Researcher: The target is a hydrophobic surface binding protein from Piloderma croceum: MVHFSTTTLVFAALISTGFAIPTRRDVSQVDNDISNIGLAVENLNTVIASIAANGTVGAAGSSDLRSAVIGVENATTVATNDLKNTSPLSDADADTLIQVLQPVAQDVVDTLGELVNTKNVFDSAGGDPAILLGLQELQSDTSDFQAALNAVIPADLNQTVDGINGQVNNAFESALEAFGDENN

The starting design is a 94-residue minibinder: SKKKKYALVVELQNEDGEPLPVSVTSDDKAELERIRDAVRAAKEAGDADAVRDILSAEPDFVAFGYTAEEALSGDALSFFDRSLPGIEIVEIRQ

Backbone model:
């Protein structure tokens, strides 16, 4: 009669062999962090669009803009910290992350474009130094995010991620030139 | 035209704790470094009036979102009596 002992050994071996869930940072948390960057960027865009529609900044617009920039910085830093605690991704997990990242990256490009398109309103309010500082802070945070992302992306997806990062970096460089260049 | 090479940007807070950036511009970066250091010392001492007085005494002082008239009025300056999260010198042009 061995049927009882054999069943017990099989279950004990499965438990002993560590079907325990890995304790690495859950990749779905990073996907959620990237989505939260998207929400913060959409809020920043909304603030800029309101300023553009009003044709003026005012003290409330100034504080709303700065608070929105801080919101993007905070969401980006959370994502970066979670990426630094994430093991290198499988191709499947990286593909999912890239699908979340692409629309967020496009929202960043569009929002920086709208900021530049609204420059005349900000100039009138004396905002160029404050906006330039915010752009430098966000560019630094974005660079840290990109480095953390690159460390977990499989090599066969490097070119795709480099393309996305390049579009964002070009948008930052254009915005920094617009607010750092004083040809007016 | 009041184009300067450098700006000291100081993040003040209004009565509701919301950030309000202000700036002082100059072609003289060492002057802005001296002002930055004086503002930092006043912040560390908890002396919000000194921070406001140091910044608003500068001829190129700007409060982002205020007109020059508003920024120098007694009522507008009372909004600057909060702690400072950030102080940075940025280059505006090459």
């Amino acid at each position: 009669m061995v049927h009882f002992s054999t069943t017990t050994l099989v279950f004990a071996a499965l438990i002993s062999t560590g079907f325990a869930i890995p304790t690495r940072r859950d990749v779905s948390q990073v996907d959620n962090d990237i989505s939260n960057i998207g929400l913060a960027v959409e809020n920043l865009n909304t603030v800029i669009a309101s300023i553009a529609a009003n044709g003026t900044v005012g003290a409330a617009g100034s504080s709303d803009l700065r608070s929105a920039v801080i919101g993007v910085e905070n969401a980006t830093t959370v994502a970066t910290n979670d990426l630094k605690n994430t093991s290198p991704l499988s191709d499947a997990d990286a593909d999912t992350l890239i699908q979340v990242l692409q629309p967020v990256a496009q929202d960043v490009v569009d929002t920086l474009g709208e900021l530049v398109n609204t420059k005349n309103v900000f100039d009138s309010a004396g905002g160029d130094p404050a906006i330039l500082l915010g752009l430098q802070e966000l560019q630094s945070d974005t660079s840290d995010f990109q480095a953390a992302l690159n460390a977990v992306i499989p090599a066969d997806l490097n070119q795709t991620v480099d393309g996305i990062n390049g579009q964002v970096n070009n948008a930052f460089e254009s915005a920094l030139e617009a607010f750092g260049d004083e040809n007016n | 035209s009041k184009k300067k090479k450098y700006a000291l940007v100081v993040e003040l807070q209004n009565e509701d704790g919301e950030p309000l950036p202000v700036s002082v511009t100059s072609d003289d970066k060492a002057e802005l470094e001296r002002i930055r250091d004086a503002v930092r010392a006043a912040k560390e001492a908890g002396d919000a009036d000194a921070v406001r007085d140091i910044l608003s005494a500068e001829p190129d002082f700007v409060a982002f979102g205020y007109t020059a008239e508003e920024a120098l009025s007694g009522d507008a300056l009372s909004f600057f009596d909060r702690s400072l999260p950030g102080i940075e010198i940025v280059e505006i042009r090459q």

Where do they meet?

Modeller: At a mostly helical site, around target residues Val57 to Ile70 and Phe122 to Leu133. The binder's Phe64 nestles among target Val57, Leu65, Phe122 and Ile131, while its strands cover target Arg66, Pro129, Ala130 and Leu133. Every structure and binding effect described here is computed rather than measured.

Researcher: With the starting design as our reference, is P21L an improvement?

Modeller: Yes, a large predicted improvement, and it becomes the reference. In the binder's second strand, leucine keeps proline's contacts with target Arg66 and Ala130 and also reaches Leu133. The longer side chain probably fills this hydrophobic patch better, and leucine generally suits strands better than proline.

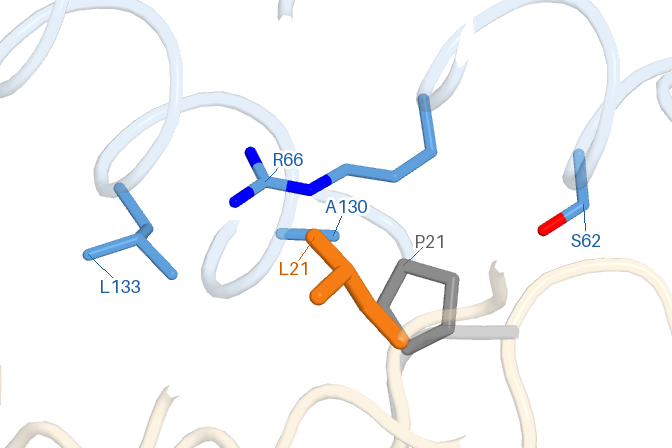
P21L beside target Arg66, Ala130 and Leu133, with the old side chain gray, the new one orange and target residues blue. The close-ups each come from a single predicted structure, whose polar contacts are dashed; the description keeps to bonds found in a majority of the models.

Researcher: Is binding enhanced by V9F, L21V and V62Y?

Modeller: No, predicted binding is greatly diminished, with no reliable placement of the binder. The original valines lie against target Pro129, Leu133 and Gly126, where rings may not fit, but shortening binder Leu21 could also contribute.

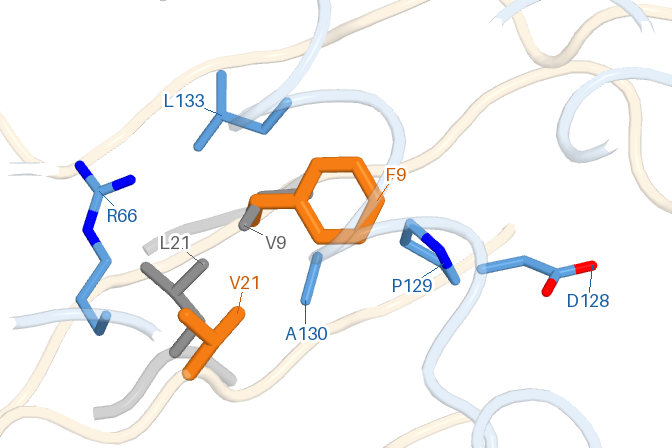
L21V and V9F laid onto the earlier pose, near target Arg66, Pro129 and Leu133.

Researcher: Is Q94R bad news for binding?

Modeller: No, it is predicted to be neither good nor bad. The binder's last residue goes from grazing target Glu182 to grazing Asn183, forming no salt bridge.

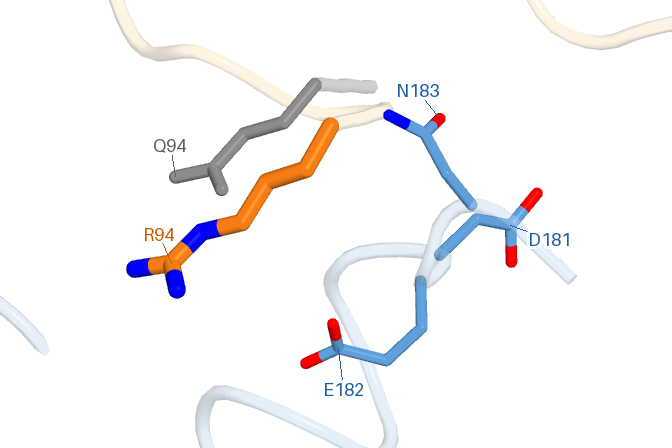
Q94R near target Asp181, Glu182 and Asn183.

Researcher: Would you expect P19Y, A57R, I92V and R93K to help engagement?

Modeller: No, predicted engagement seems unaffected. Binder Tyr19 touches the same target residues as proline, and Arg57 makes no lasting contact. The binder's tail shifts toward target Gly180, with no net benefit.

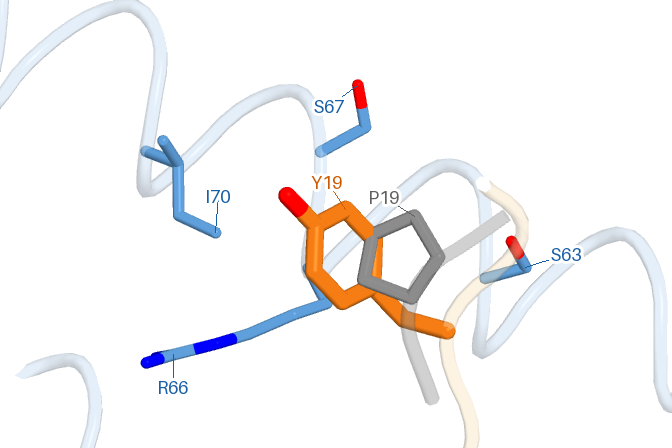
P19Y beside target Ser63, Arg66, Ser67 and Ile70.

Researcher: Is the variant with K3L, A7K, E91S and R93P an improvement?

Modeller: No, it is a large predicted step backward, without a dependable bound arrangement. It removes the lysine that pairs with target Asp128 and puts a long, charged side chain where alanine meets target Pro129. Either could hurt, though neither is isolated.

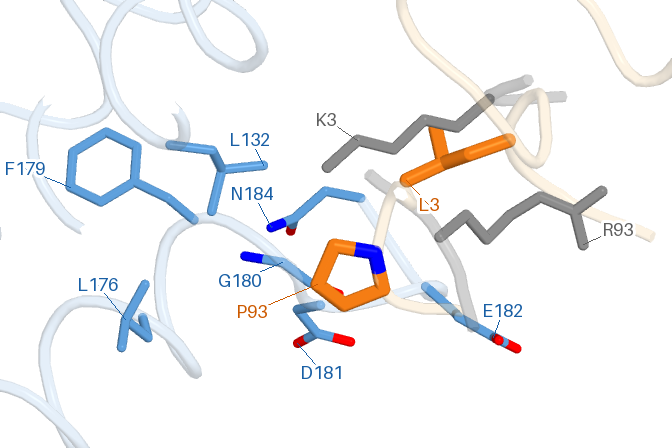
K3L and R93P overlaid on the earlier pose, near target Phe179, Gly180 and Glu182.

Researcher: Do V9Y, E11L and G65E enhance binding?

Modeller: No, predicted binding falls sharply, and no convincing complex emerges. Binder Glu11 supplies a salt bridge to target Arg66 that leucine cannot make. Added bulk may also crowd binder position 9 or disturb Gly65's backbone hydrogen bond to target Ala59.

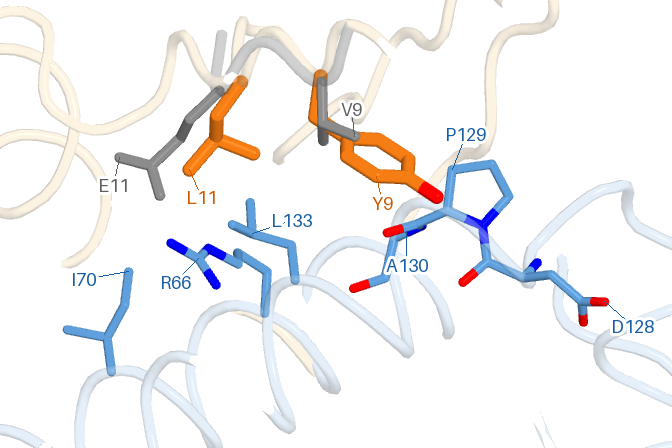
E11L and V9Y overlaid on the earlier pose, near target Arg66, Pro129 and Leu133.

Researcher: Are P19F, Y66W and R93L bad news?

Modeller: No, the prediction is good news, and this becomes the reference. Binder Phe19, in the second strand, lies along target Arg66, Ser67 and Ile70 and adds packing against Ser63. Binder Trp66 still meets target Ala59, while neighbouring Gly65 regains a backbone hydrogen bond to target Ala125. Binder Leu93 gives up contact with target Glu182. Better aromatic coverage is plausible, but no single replacement earns the credit.

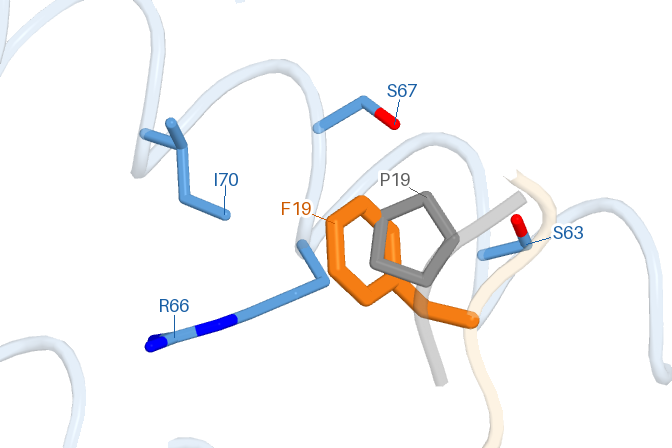
P19F beside target Ser63, Arg66, Ser67 and Ile70.

Researcher: Should F19Q, L21W, V90Q and I92N help engagement?

Modeller: No, they are expected to hinder it severely. Binder Gln19 loses target Ser63 and Ser67, and binder Asn92 loses target Leu132. Tryptophan reaches nothing new. Binder Gln90 gains a hydrogen bond to target Pro129's backbone, apparently too little to offset the lost packing.

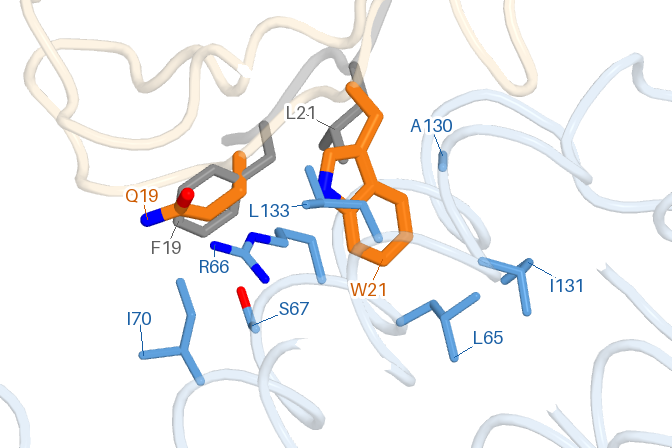
F19Q and L21W near target Arg66, Ile70 and Ala130.

Researcher: Do E11D, F19E, L21F and Q94L improve on the reference?

Modeller: No, they are a large predicted step backward. Binder Asp11 keeps the salt bridge to target Arg66 and Glu19 adds another, but the contacts with target Ser63, Ser67 and Ile70 disappear. Binder Phe21 gains no partners, and Leu94 stays free. Covering this helix may matter more than extra charge pairing.

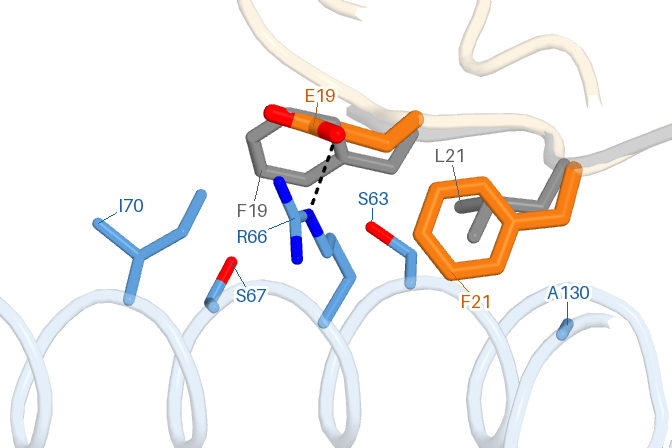
F19E and L21F near target Ser63, Arg66, Ile70 and Ala130.

Researcher: Is binding enhanced by L93R?

Modeller: No, it is essentially unaltered in the prediction. Where leucine brushes target Gly180 and Asp181, arginine forms a salt bridge with Glu173. Competition from water may leave that pairing little net value.

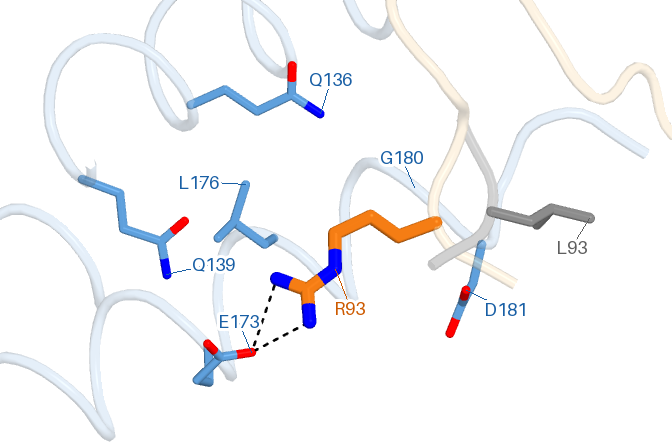
L93R near target Glu173, Gly180 and Asp181.

Researcher: Are V9L, S23Y and A63Y bad news?

Modeller: Yes, predicted binding is worse. Binder Leu9 adds target Ala130, and binder Tyr23 hydrogen-bonds to target Gly126's backbone. However, binder Phe19, Val62 and Phe64 all lose some packing, suggesting that the larger side chains nudge the surfaces apart.

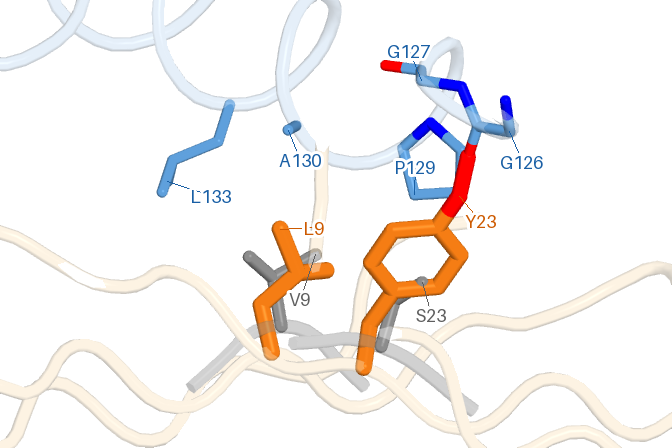
V9L and S23Y near target Gly126, Pro129 and Ala130.

Researcher: Would you expect I92L to help?

Modeller: No, modelled engagement seems unaffected. Leucine touches target Leu132 and Gly180 more lightly than isoleucine, so a close fit at this tail position appears dispensable.

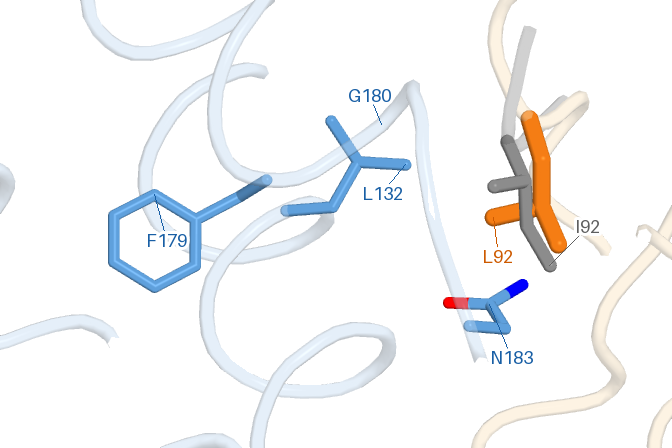
I92L near target Leu132 and Gly180.

Researcher: Is combining F19Y, I92L and L93R an improvement?

Modeller: No, it is predicted to be on par. Tyrosine preserves phenylalanine's contacts. In the binder's tail, Leu92 moves to target Glu182 and Arg93 makes a backbone hydrogen bond with target Gly180, without evident gain.

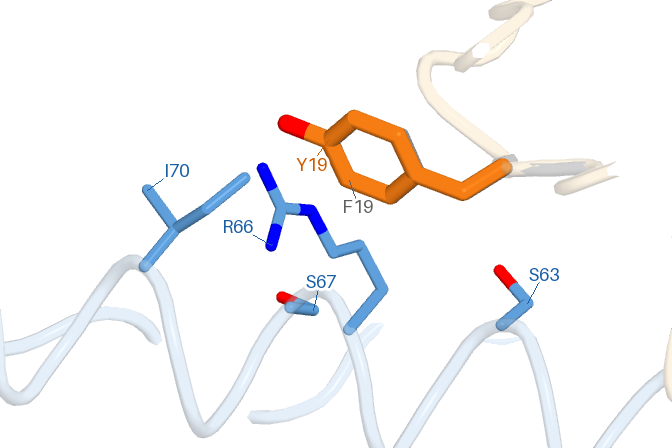
F19Y beside target Ser63, Arg66, Ser67 and Ile70.

Researcher: Is binding enhanced by V62P, A63L, G65E and E88R?

Modeller: No, predicted binding is greatly diminished, and the binder's placement becomes uncertain. In the reference, Gly65 hydrogen-bonds to the backbones of target Ala59 and Ala125. Glutamate there, or proline nearby, could distort the loop carrying binder Phe64. Arginine also replaces a residue resting on target Leu133.

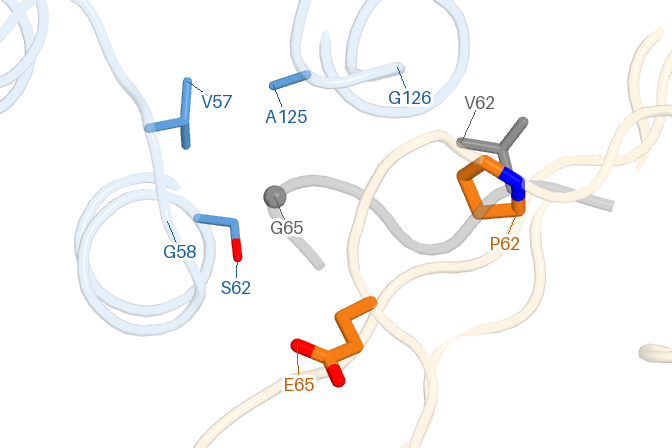
G65E and V62P overlaid on the earlier pose, near target Ser62, Ala125 and Gly126.

Researcher: Are F19Y, R82G, L93R and Q94R bad news?

Modeller: No, they are good news for predicted binding, and this becomes the reference. Binder Tyr19 keeps the same partners, Arg93 skims target Gly180, and Gly82 and Arg94 make no stable contact. Elsewhere, binder Lys3 recovers its salt bridge to target Asp128, though close to the like-charged target Lys119. The replaced residues' own contacts do not explain the gain.

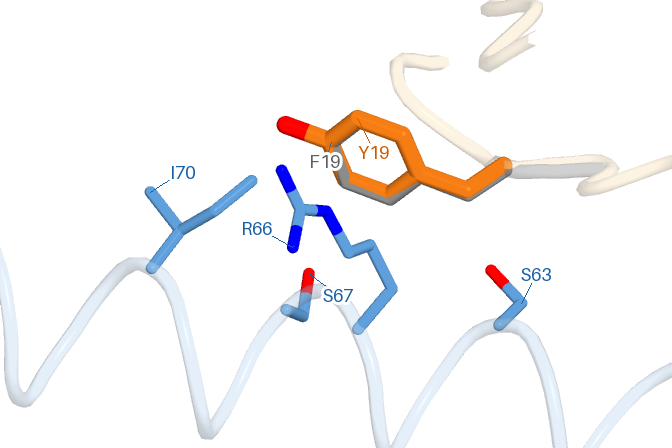
F19Y with target Ser63, Arg66, Ser67 and Ile70.

Researcher: Should S1R, V62H, W66Q and R93N help engagement?

Modeller: No, they are expected to hinder it greatly. Binder His62 loses valine's contact with target Gly126, Gln66 offers target Ala59 a smaller, polar surface, and the binder's Lys3 salt bridge disappears. Both replacements near the chain ends alter only glancing contacts, so the loop changes are likelier causes.

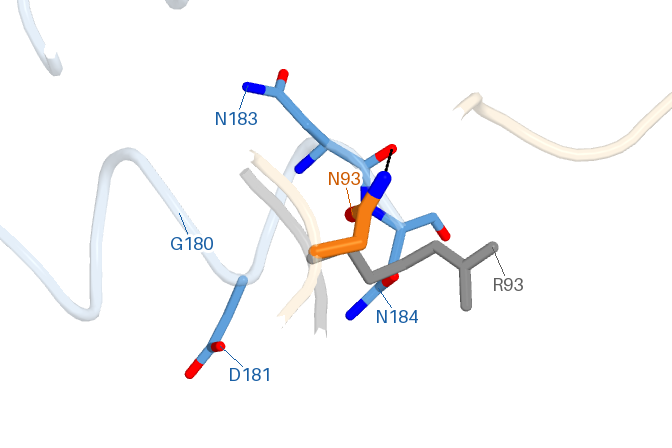
R93N near target Gly180, Asp181 and Asn183.

Researcher: Is E88D an improvement?

Modeller: No, it is on par in the prediction. This third-strand residue still rests on target Leu133, and aspartate's proximity to negatively charged target Glu137 has no apparent cost.

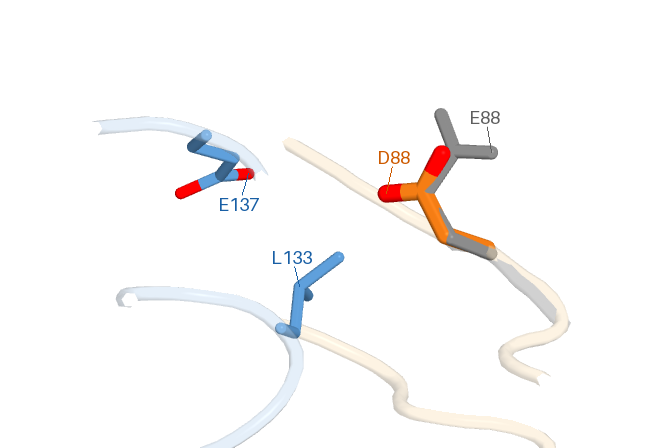
E88D near target Leu133 and Glu137.

Researcher: Do Y19F, W66I and V90R enhance binding?

Modeller: No, predicted binding is diminished. Phenylalanine keeps tyrosine's contacts. Binder Ile66 still touches target Ala59, but binder Gly65 loses its hydrogen bond to that residue. Binder Arg90 reaches target Gln136 while bringing charge beside Leu133. Either the loosened loop or that charge could be responsible.

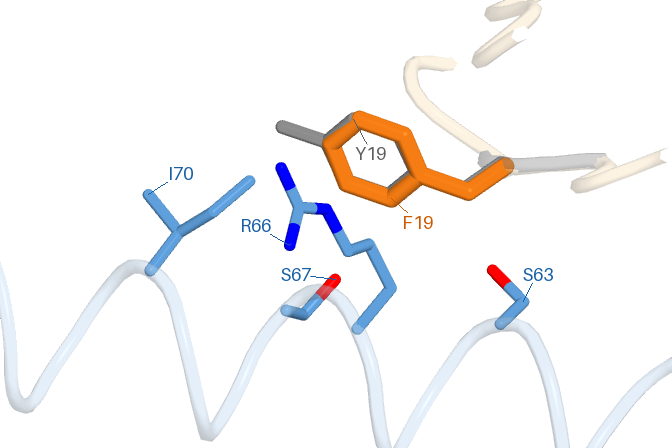
Y19F beside target Ser63, Arg66, Ser67 and Ile70.

Researcher: Which design is best overall?

Modeller: The one carrying P19Y, P21L, Y66W, R82G and Q94R, predicted to bind far better than the start: SKKKKYALVVELQNEDGEYLLVSVTSDDKAELERIRDAVRAAKEAGDADAVRDILSAEPDFVAFGWTAEEALSGDALSFFDGSLPGIEIVEIRR

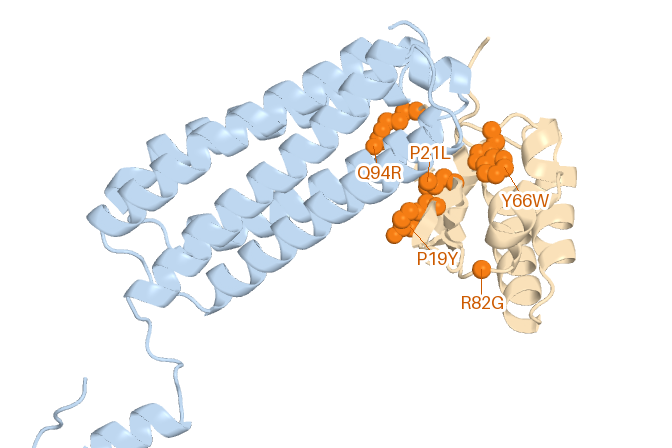
The final complex, with the target pale blue, the binder pale orange and side chains that differ from the start as orange spheres.

Researcher: What does this target want from a binder?

Modeller: The predictions favor hydrophobic coverage with side chains of fitting size. The clearest case is binder Leu21, against target Arg66 and Ala130. The better designs also have phenylalanine or tyrosine at binder position 19 and tryptophan at 66, although that evidence comes from combined replacements. They retain binder Phe64 in its hydrophobic pocket, Gly65 for backbone hydrogen bonds, and Glu11 paired with target Arg66.

They also favor keeping small nonpolar residues at binder positions 7, 9, 62 and 90. Variants with bulk at 9 or 21, glutamine or glutamate at 19, or glutamate at 65 all fare worse, always alongside other changes. Single replacements in the binder's tail make little predicted difference, and the results argue against trading packing for an extra salt bridge or hydrogen bond.